# Designing an antibody Fv against a CesT family chaperone

The target is a Tir chaperone (CesT) family protein from Succinivibrio.

Target sequence: MNFSKIIKKLSTVLDVELENAGGVCGIEIDGIPVIMQDCNDLILLRSDLGVLPEKNRERILSASLEANYLYQGTGGCTLAINGDTDHLCIQRYDFNERLDSPDDIAIMIQKFVYACKIWKSMLDDTNEQTTENNITKKENSLFESGIMP

Starting binder, the first template: VH: DVQLQESGPSLVKPSQTLSLTCSVTGDIRFAFTISWIRKFPGNRLEYMGYVNLFDVTRYNPSLKSRISITRDTSKNQYYLDLNSVTTEDTATYYCANLFLDYWGQGTLVTVSA VL: DIVLTQSPATLSVTPGNSVSLSCRASQSVSNYLHWYQQKSHESPRLLIKAASTRESGIPSRFSGSGSGTDFTLSINSVETEDFGMYFCQQSKQRIKTFGGGTKLEIK

Co-folded model of the target and the binder:
Amino acid sequence: MNFSKIIKKLSTVLDVELENAGGVCGIEIDGIPVIMQDCNDLILLRSDLGVLPEKNRERILSASLEANYLYQGTGGCTLAINGDTDHLCIQRYDFNERLDSPDDIAIMIQKFVYACKIWKSMLDDTNEQTTENNITKKENSLFESGIMP
Amino acid sequence: DVQLQESGPSLVKPSQTLSLTCSVTGDIRFAFTISWIRKFPGNRLEYMGYVNLFDVTRYNPSLKSRISITRDTSKNQYYLDLNSVTTEDTATYYCANLFLDYWGQGTLVTVSA
Amino acid sequence: DIVLTQSPATLSVTPGNSVSLSCRASQSVSNYLHWYQQKSHESPRLLIKAASTRESGIPSRFSGSGSGTDFTLSINSVETEDFGMYFCQQSKQRIKTFGGGTKLEIK
């Protein structure tokens, strides 16, 4: 199944319009920006989780690398740093041939978004703690519920 | 999957510190953020707070500065300390993951002289 | 803090009949409202997440609806295993809150 067919099936599953823009498709699920990229026999999912904070930076980097080991802390995803933005990012690839049914495509997205939400929640907590320490802030909503894994 | 289990004393005297442990086995992804929740007599649930993998904590304002939630970096163990307890702190205490879809079995703690 | 008010406090029903449980939030929680079941001597069990999404393994007779401040849990054709406490919970804020609960009991 090629990338265009995968995107069409996903559009049906999610009941939203999706466009294959030159081998790239973007969508937001539960506040998570998800970019899907055509890599021929592979589909690459990626998400920018946000600013890598200065506070706790060594611990965050160390925990990210430990989570990448055997993929045990990421559910098959890879944590990375975008060196141009200094943002923590998460990515996953899957083989197109394993995405035969709408259910397989939905499970792939759900697993990816679940991992994104875990890591983004912890990153946001660190960044908001820094803001709270420096400036009085509004008690803002943060949700940690949503699409299950 | 993941399993969570609370442990600690079932009886604590007023004015002392209530200390509980949450032990986590299985898929560690579900233990990166651990919450504590308690259920009072009369079936009222109260979310107490959480600690995450980066040791960031958030506490229910109703507990003010009495509460501390910590974790052991070398173990999959998470700790609740509640200072200066009174009989009003008698409850069943639960630990749960970030999304509150995995809960421990709960442990009843009675605060009594 | 966001207060969740559940009604009724107790709901008596004959098995086979359908019921609706209400949860009202003191301010909008968008769709970040979740429903839990708790039977005697058990831990809470997630039934419905994000107002209307059934958790894996939950029977189709359970459904949720609503958004903002008014939410409903519906149980079609109540079975004897459904009796117990039902709680709503919001995750709009990091410090979550629960409703006071609705006890579902046999009539």

All structures and effects below are computed, and none has been confirmed by experiment. Numbering is sequential along each chain, with H: and L: marking the binder's heavy and light chains and target residues unprefixed.

## 1. L:K92S

Problem: L:K92, in CDR-L3, rests against S141. Is L:K92S predicted to weaken the interaction?

Solution: No, the predicted interaction is essentially unaffected. Serine makes no lasting contact, so the lysine probably contributes little. The template stays.

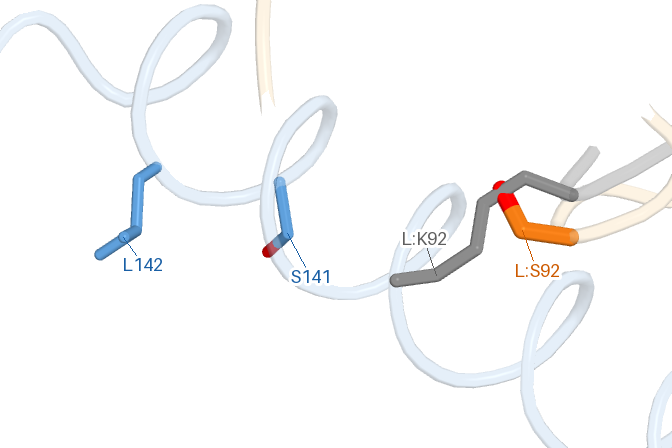
L:K92S near S141 and L142, with the old side chain gray, the new one orange and target residues blue. Here and below, any dashes link polar atoms that lie close in one sampled model; a bond that most other predictions lack is treated as absent in the text.

## 2. H:D101E

Problem: H:D101, in CDR-H3, only grazes Y114. Does H:D101E improve predicted binding, or is it a liability?

Solution: It improves predicted binding, and this mutant becomes the template. Glutamate hydrogen-bonds to Y114 and packs against it, probably because its extra methylene supplies the missing reach. The binder also shifts, bringing H:I28 onto Q72 and G73 and taking H:F54 off W119.

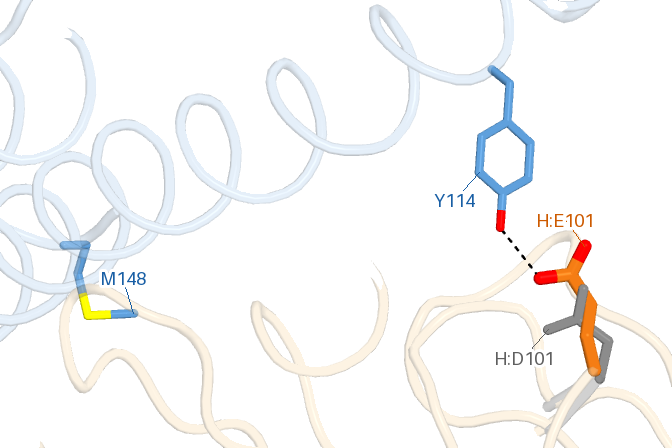
H:D101E with Y114 and M148.

## 3. H:F54Y/H:V56I

Problem: In CDR-H2, H:F54 packs against R59, I60, A63 and M122, and its backbone hydrogen-bonds to R59. H:V56 lies on D125 and Q129. How would H:F54Y/H:V56I change modelled engagement?

Solution: It greatly weakens modelled engagement, and the template stays. The complex cannot be placed reliably, so there are no new contacts to read. A hydroxyl may suit the largely nonpolar surroundings of H:F54 poorly, but this mutant cannot separate the swaps.

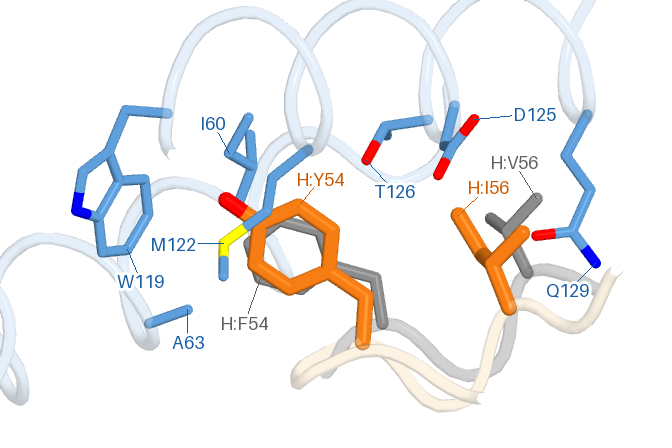
H:F54Y/H:V56I with I60, A63, W119, M122, D125, T126 and Q129.

## 4. H:N97A/H:L98V

Problem: In CDR-H3, H:N97 brushes Y114, while H:L98 brushes K117, I118 and S121. Does the H:N97A/H:L98V mutant lose predicted affinity?

Solution: Yes, predicted affinity is lost, and both swaps are dropped. Alanine has no stable contact, and valine just skims Y114. The binder shifts, gaining CDR-H2 contacts while H:I28 leaves Q72 and G73 and H:R29 leaves G73. The original pair may help position the loops despite touching the target so lightly.

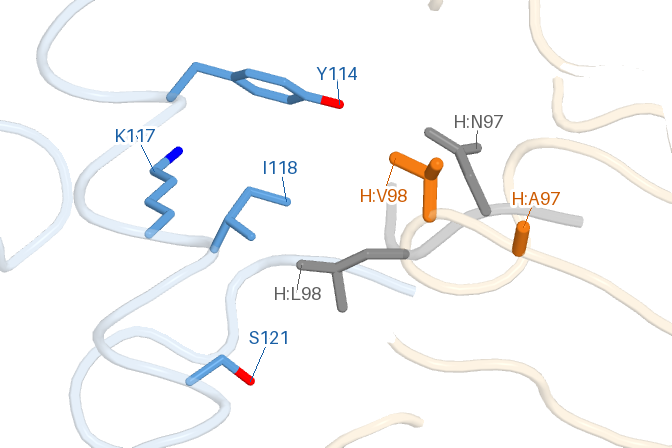
H:N97A/H:L98V with Y114, K117, I118 and S121.

## 5. H:Y50N/H:F54W

Problem: H:Y50, in CDR-H2, packs against D125 and hydrogen-bonds to it. H:F54 sits among R59, I60, A63 and M122. Is H:Y50N/H:F54W expected to weaken the interaction?

Solution: Yes, it severely weakens the predicted interaction, so the template stays. No trustworthy arrangement emerges. Asparagine may be too short to reach D125 and tryptophan too bulky for its site, and either could be responsible.

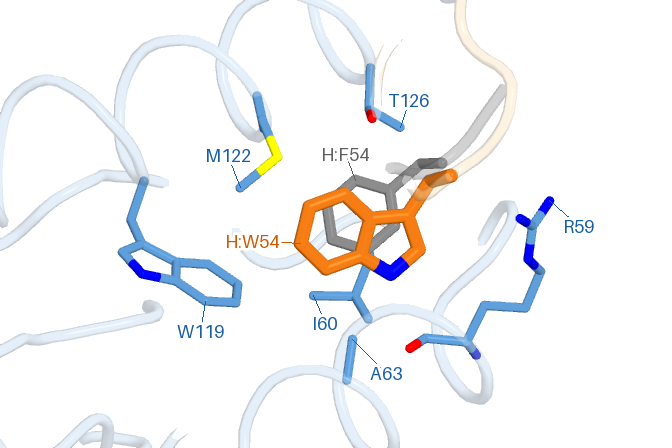
H:F54W, overlaid on the template's pose, with R59, I60, A63, W119, M122 and T126.

## 6. H:F30Y/H:F54W

Problem: H:F30, in CDR-H1, packs against Y114, and H:F54 still contacts R59, I60, A63 and M122. Does H:F30Y/H:F54W improve predicted binding, or is it a liability?

Solution: It is a major predicted liability and is dropped. H:Y30 keeps the Y114 contact, whereas H:W54 sits differently, against I60, W119, M122, L123 and T126. Hydrogen bonds from H:N52 to D125 and from the H:L53 backbone to R59 disappear, though H:R58 gains one to the D125 backbone. Tryptophan, shared with mutant 5, is the likelier cause, perhaps by displacing CDR-H2.

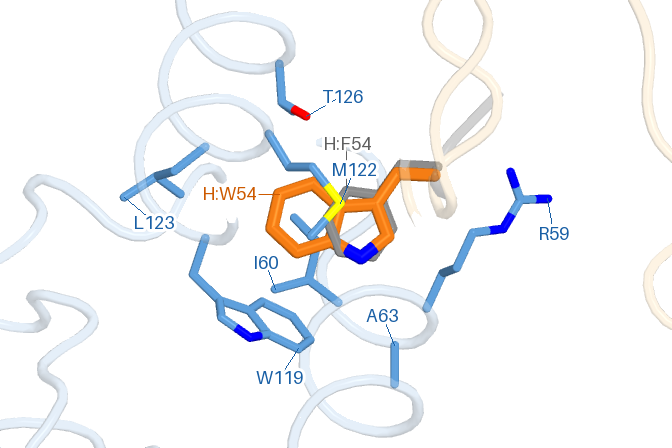
H:F54W with R59, I60, A63, W119, M122, L123 and T126.

## 7. H:R29N/H:F32L

Problem: In CDR-H1, H:R29 lies along the G73, T74 and G75 loop, and H:F32 packs against G73, I118, W119 and M122. How would H:R29N/H:F32L change modelled engagement?

Solution: It leaves modelled engagement about unchanged, and the template stays. Leucine keeps the phenylalanine's partners, suggesting that a nonpolar side chain can serve here without a ring. Asparagine touches only G75. The binder shifts, and new CDR-H2 contacts with N56, A63 and W119 may offset the CDR-H1 losses.

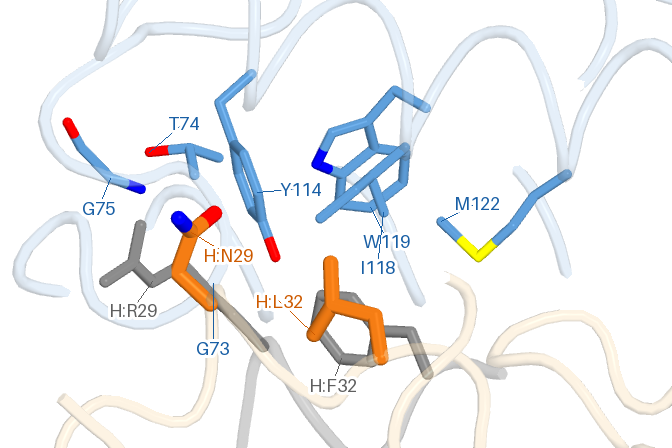
H:R29N/H:F32L with G73, T74, G75, Y114, I118, W119 and M122.

## 8. H:R29L/H:F32L

Problem: Again H:R29 lies along G73, T74 and G75, and H:F32 contacts G73, I118, W119 and M122. Does the H:R29L/H:F32L mutant lose predicted affinity?

Solution: No, it gains predicted affinity and becomes the template. H:L29 packs against T74, Y114 and I118, H:L32 holds I118, W119 and M122, and the same CDR-H2 contacts appear. Only position 29 differs from mutant 7, so leucine there accounts for the advantage over that mutant. It probably covers nonpolar helix surface that arginine and asparagine miss.

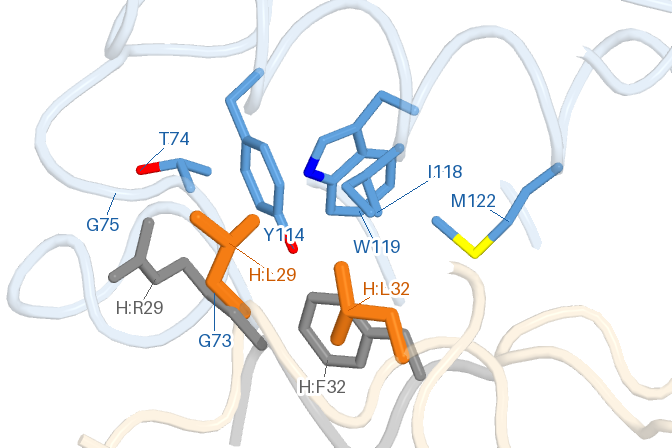
H:R29L/H:F32L with G73, T74, G75, Y114, I118, W119 and M122.

## 9. H:F30Y

Problem: H:F30 packs against Y114. Is H:F30Y alone predicted to weaken the interaction?

Solution: No, the predicted interaction is essentially unaffected, and the template stays. Either ring appears to serve against Y114. Although the template has changed since mutant 6, this further implicates H:F54W in that loss.

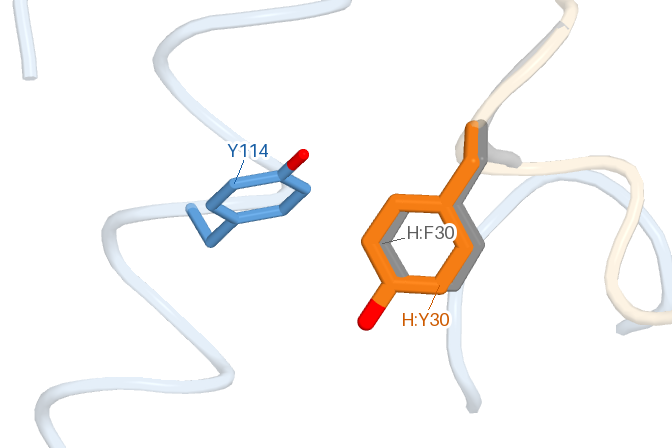
H:F30Y with Y114.

## 10. H:F54R

Problem: H:F54 now packs against I60, A63, W119 and M122, with a backbone hydrogen bond to N56. Does H:F54R improve predicted binding, or is it a liability?

Solution: It is a severe predicted liability and is dropped. The model finds no dependable pose. Arginine would bring charge into a nonpolar pocket near the positive R59. Together with the tyrosine and tryptophan mutants, this suggests a site selective for both size and nonpolar character.

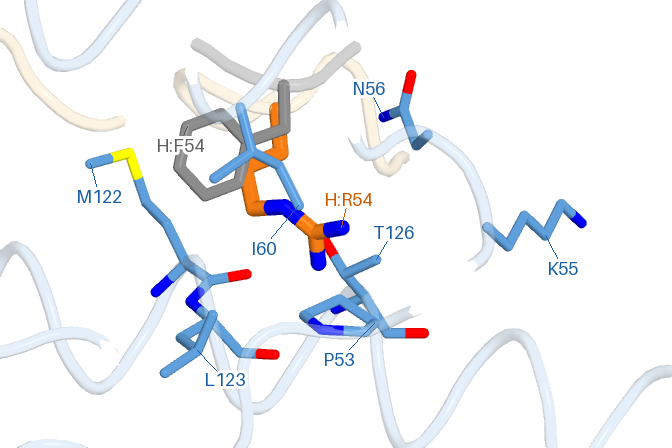
H:F54R, overlaid on the template's pose, with N56, I60, M122, L123 and T126.

## 11. L:Y32M

Problem: L:Y32, in CDR-L1, rests on P149. How would L:Y32M change modelled engagement?

Solution: It leaves modelled engagement about the same, and the template stays. Methionine makes no persistent contact. P149 ends the target chain and may be too mobile to offer much grip.

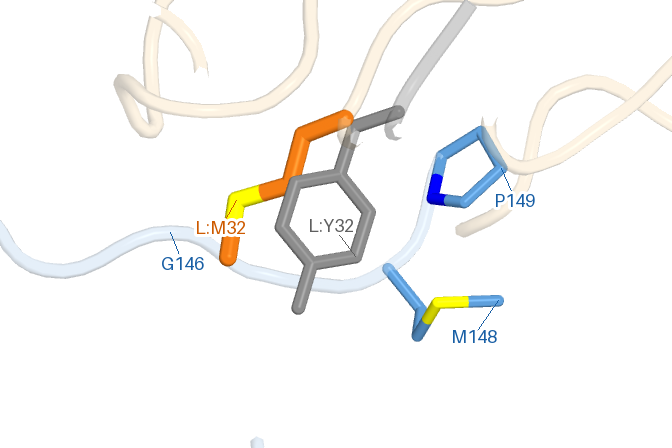
L:Y32M with G146, M148 and P149.

## 12. L:Y32L/L:R94H

Problem: L:Y32 touches P149, while L:R94, in CDR-L3, forms salt bridges with D125 and E128. Does the L:Y32L/L:R94H mutant lose predicted affinity?

Solution: No, predicted affinity is preserved, and the template stays. Leucine loses P149, but histidine hydrogen-bonds to E128. The binder shifts, and H:N97 gains a hydrogen bond to Y114. These polar contacts may compensate for the salt bridges.

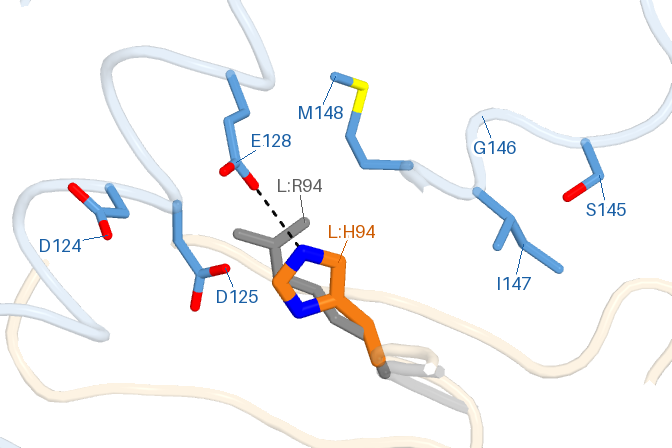
L:R94H with D124, D125 and E128.

## 13. L:S91A

Problem: L:S91, in CDR-L3, makes only glancing contact with M148 and P149. Is L:S91A expected to weaken the interaction?

Solution: No, the predicted interaction hardly changes, and the template stays. Alanine has no consistent partner, again suggesting that the target's tail matters little.

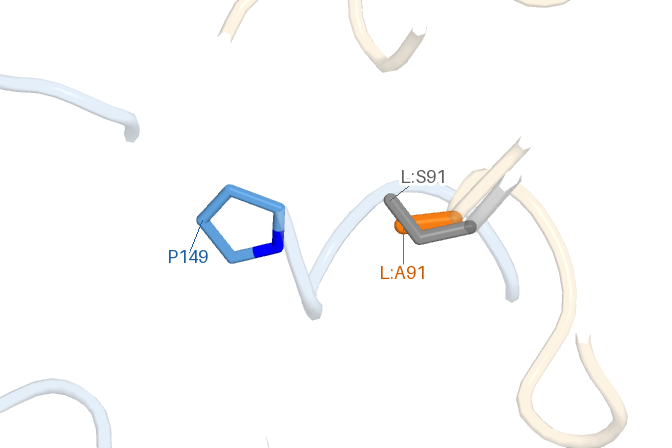
L:S91A with P149.

## 14. H:V56I

Problem: H:V56 now lies against D125 and T126. Does H:V56I alone improve predicted binding, or is it a liability?

Solution: Neither; it is predicted to be neutral, and the template stays. Isoleucine keeps the same partners, so there seems to be room for its extra carbon. This points to H:F54Y as the likely problem in mutant 3, albeit on an earlier template.

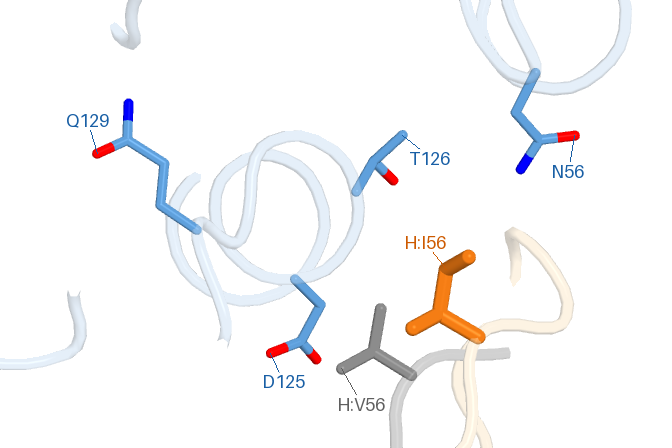
H:V56I with N56, D125, T126 and Q129.

## 15. H:L53V/H:L98E

Problem: H:L53, in CDR-H2, packs against A63, W119 and M122, and H:L98 against I118. How would H:L53V/H:L98E change modelled engagement?

Solution: It strengthens modelled engagement, and this mutant becomes the template. Valine keeps A63 and M122, gives up W119 and makes a backbone hydrogen bond to R59. Glutamate hydrogen-bonds to S121. Elsewhere, H:T57 and H:R58 reach Q129 and L:R94 bonds to the S121 backbone, while the H:N52 bond to D125 and the H:D55 salt bridge with R59 are lost. A better polar fit along the helix may explain the gain, but neither swap can be credited alone.

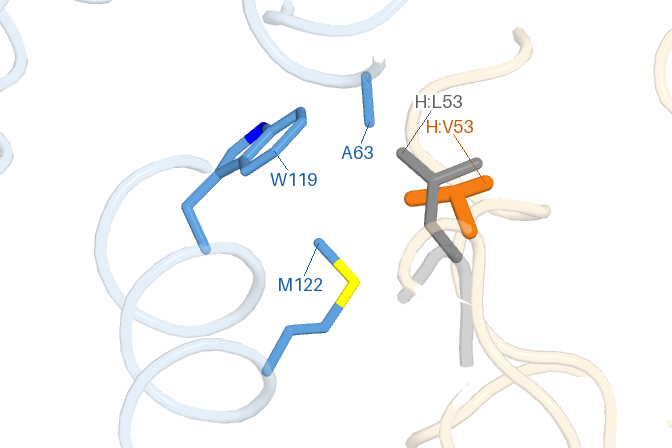
H:L53V with A63, W119 and M122.

## 16. H:L29I

Problem: H:L29 packs against T74, Y114, A115 and I118. Does the H:L29I mutant lose predicted affinity?

Solution: No, predicted affinity is preserved, and the template stays. Isoleucine trades Y114 for G73 and keeps the other partners. Nonpolar bulk probably matters more here than the position of the branch.

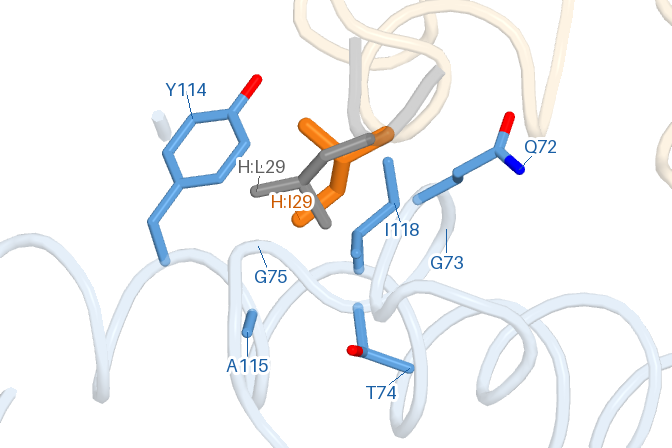
H:L29I with G73, T74, Y114, A115 and I118.

## 17. L:R94V

Problem: L:R94 now hydrogen-bonds to the side chain and backbone of S121, packs against D125 and forms salt bridges with D125 and E128. Is L:R94V predicted to weaken the interaction?

Solution: Yes, it weakens the predicted interaction, and the template stays. Valine makes no lasting contact. H:Y50 also stops packing against D125, H:T57 loses its bond to Q129 and H:R58 its salt bridge with E128. Since histidine is tolerated in mutant 12, this acidic patch seems to need a hydrogen-bond donor with enough reach, though not necessarily arginine.

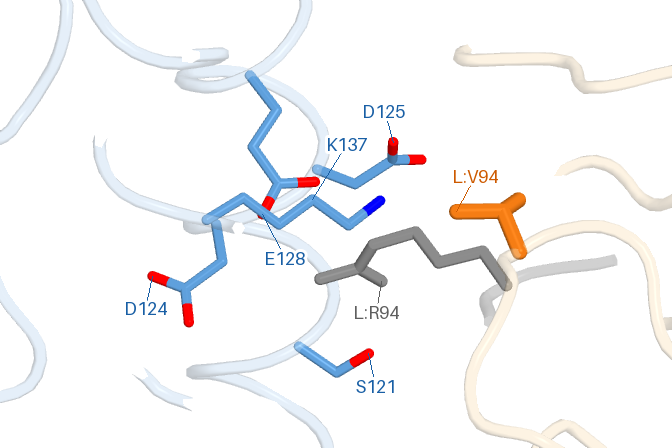
L:R94V with S121, D124, D125 and E128.

## What this target wants

The best design is mutant 15, which carries H:R29L/H:F32L/H:L53V/H:L98E/H:D101E. It has a confidently modelled interface and is predicted to bind far better than the starting design.

Final sequence: VH: DVQLQESGPSLVKPSQTLSLTCSVTGDILFALTISWIRKFPGNRLEYMGYVNVFDVTRYNPSLKSRISITRDTSKNQYYLDLNSVTTEDTATYYCANEFLEYWGQGTLVTVSA VL: DIVLTQSPATLSVTPGNSVSLSCRASQSVSNYLHWYQQKSHESPRLLIKAASTRESGIPSRFSGSGSGTDFTLSINSVETEDFGMYFCQQSKQRIKTFGGGTKLEIK

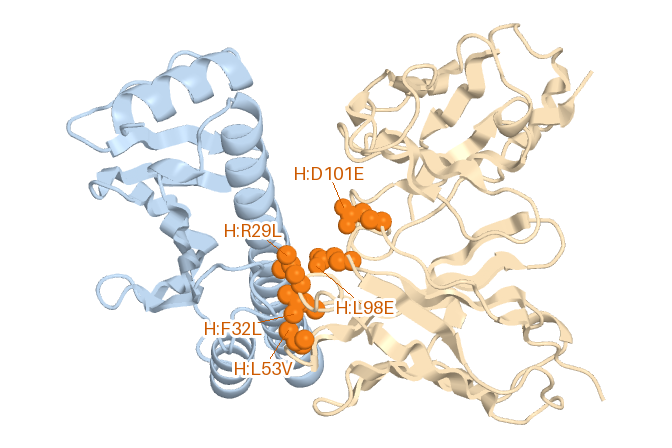
The whole final complex, with the target pale blue, the binder pale orange and side chains that differ from the start as orange spheres.

The predictions favor a nonpolar heavy-chain surface over the target's helix from Y114 to M122 and the neighboring I60 and A63. Phenylalanine at H:54 appears to be the strictest requirement. Leucine or isoleucine suits H:29, and phenylalanine or tyrosine suits H:30. H:L32, H:V53 and H:F99 complete this surface, although none is tested alone.

Around it, they favor polar side chains long enough to reach their partners. H:E101 bonds to Y114, and H:E98, introduced together with H:V53, bonds to S121. The acidic stretch of D125, E128 and E132 is met by H:Y50, H:R58 and a donor such as arginine at L:94.

The predictions argue against larger or more polar residues at H:54, valine at L:94, and shrinking H:97 and H:98 together. Swaps at L:32, L:91 and L:92, which face the target's tail, make little modelled difference.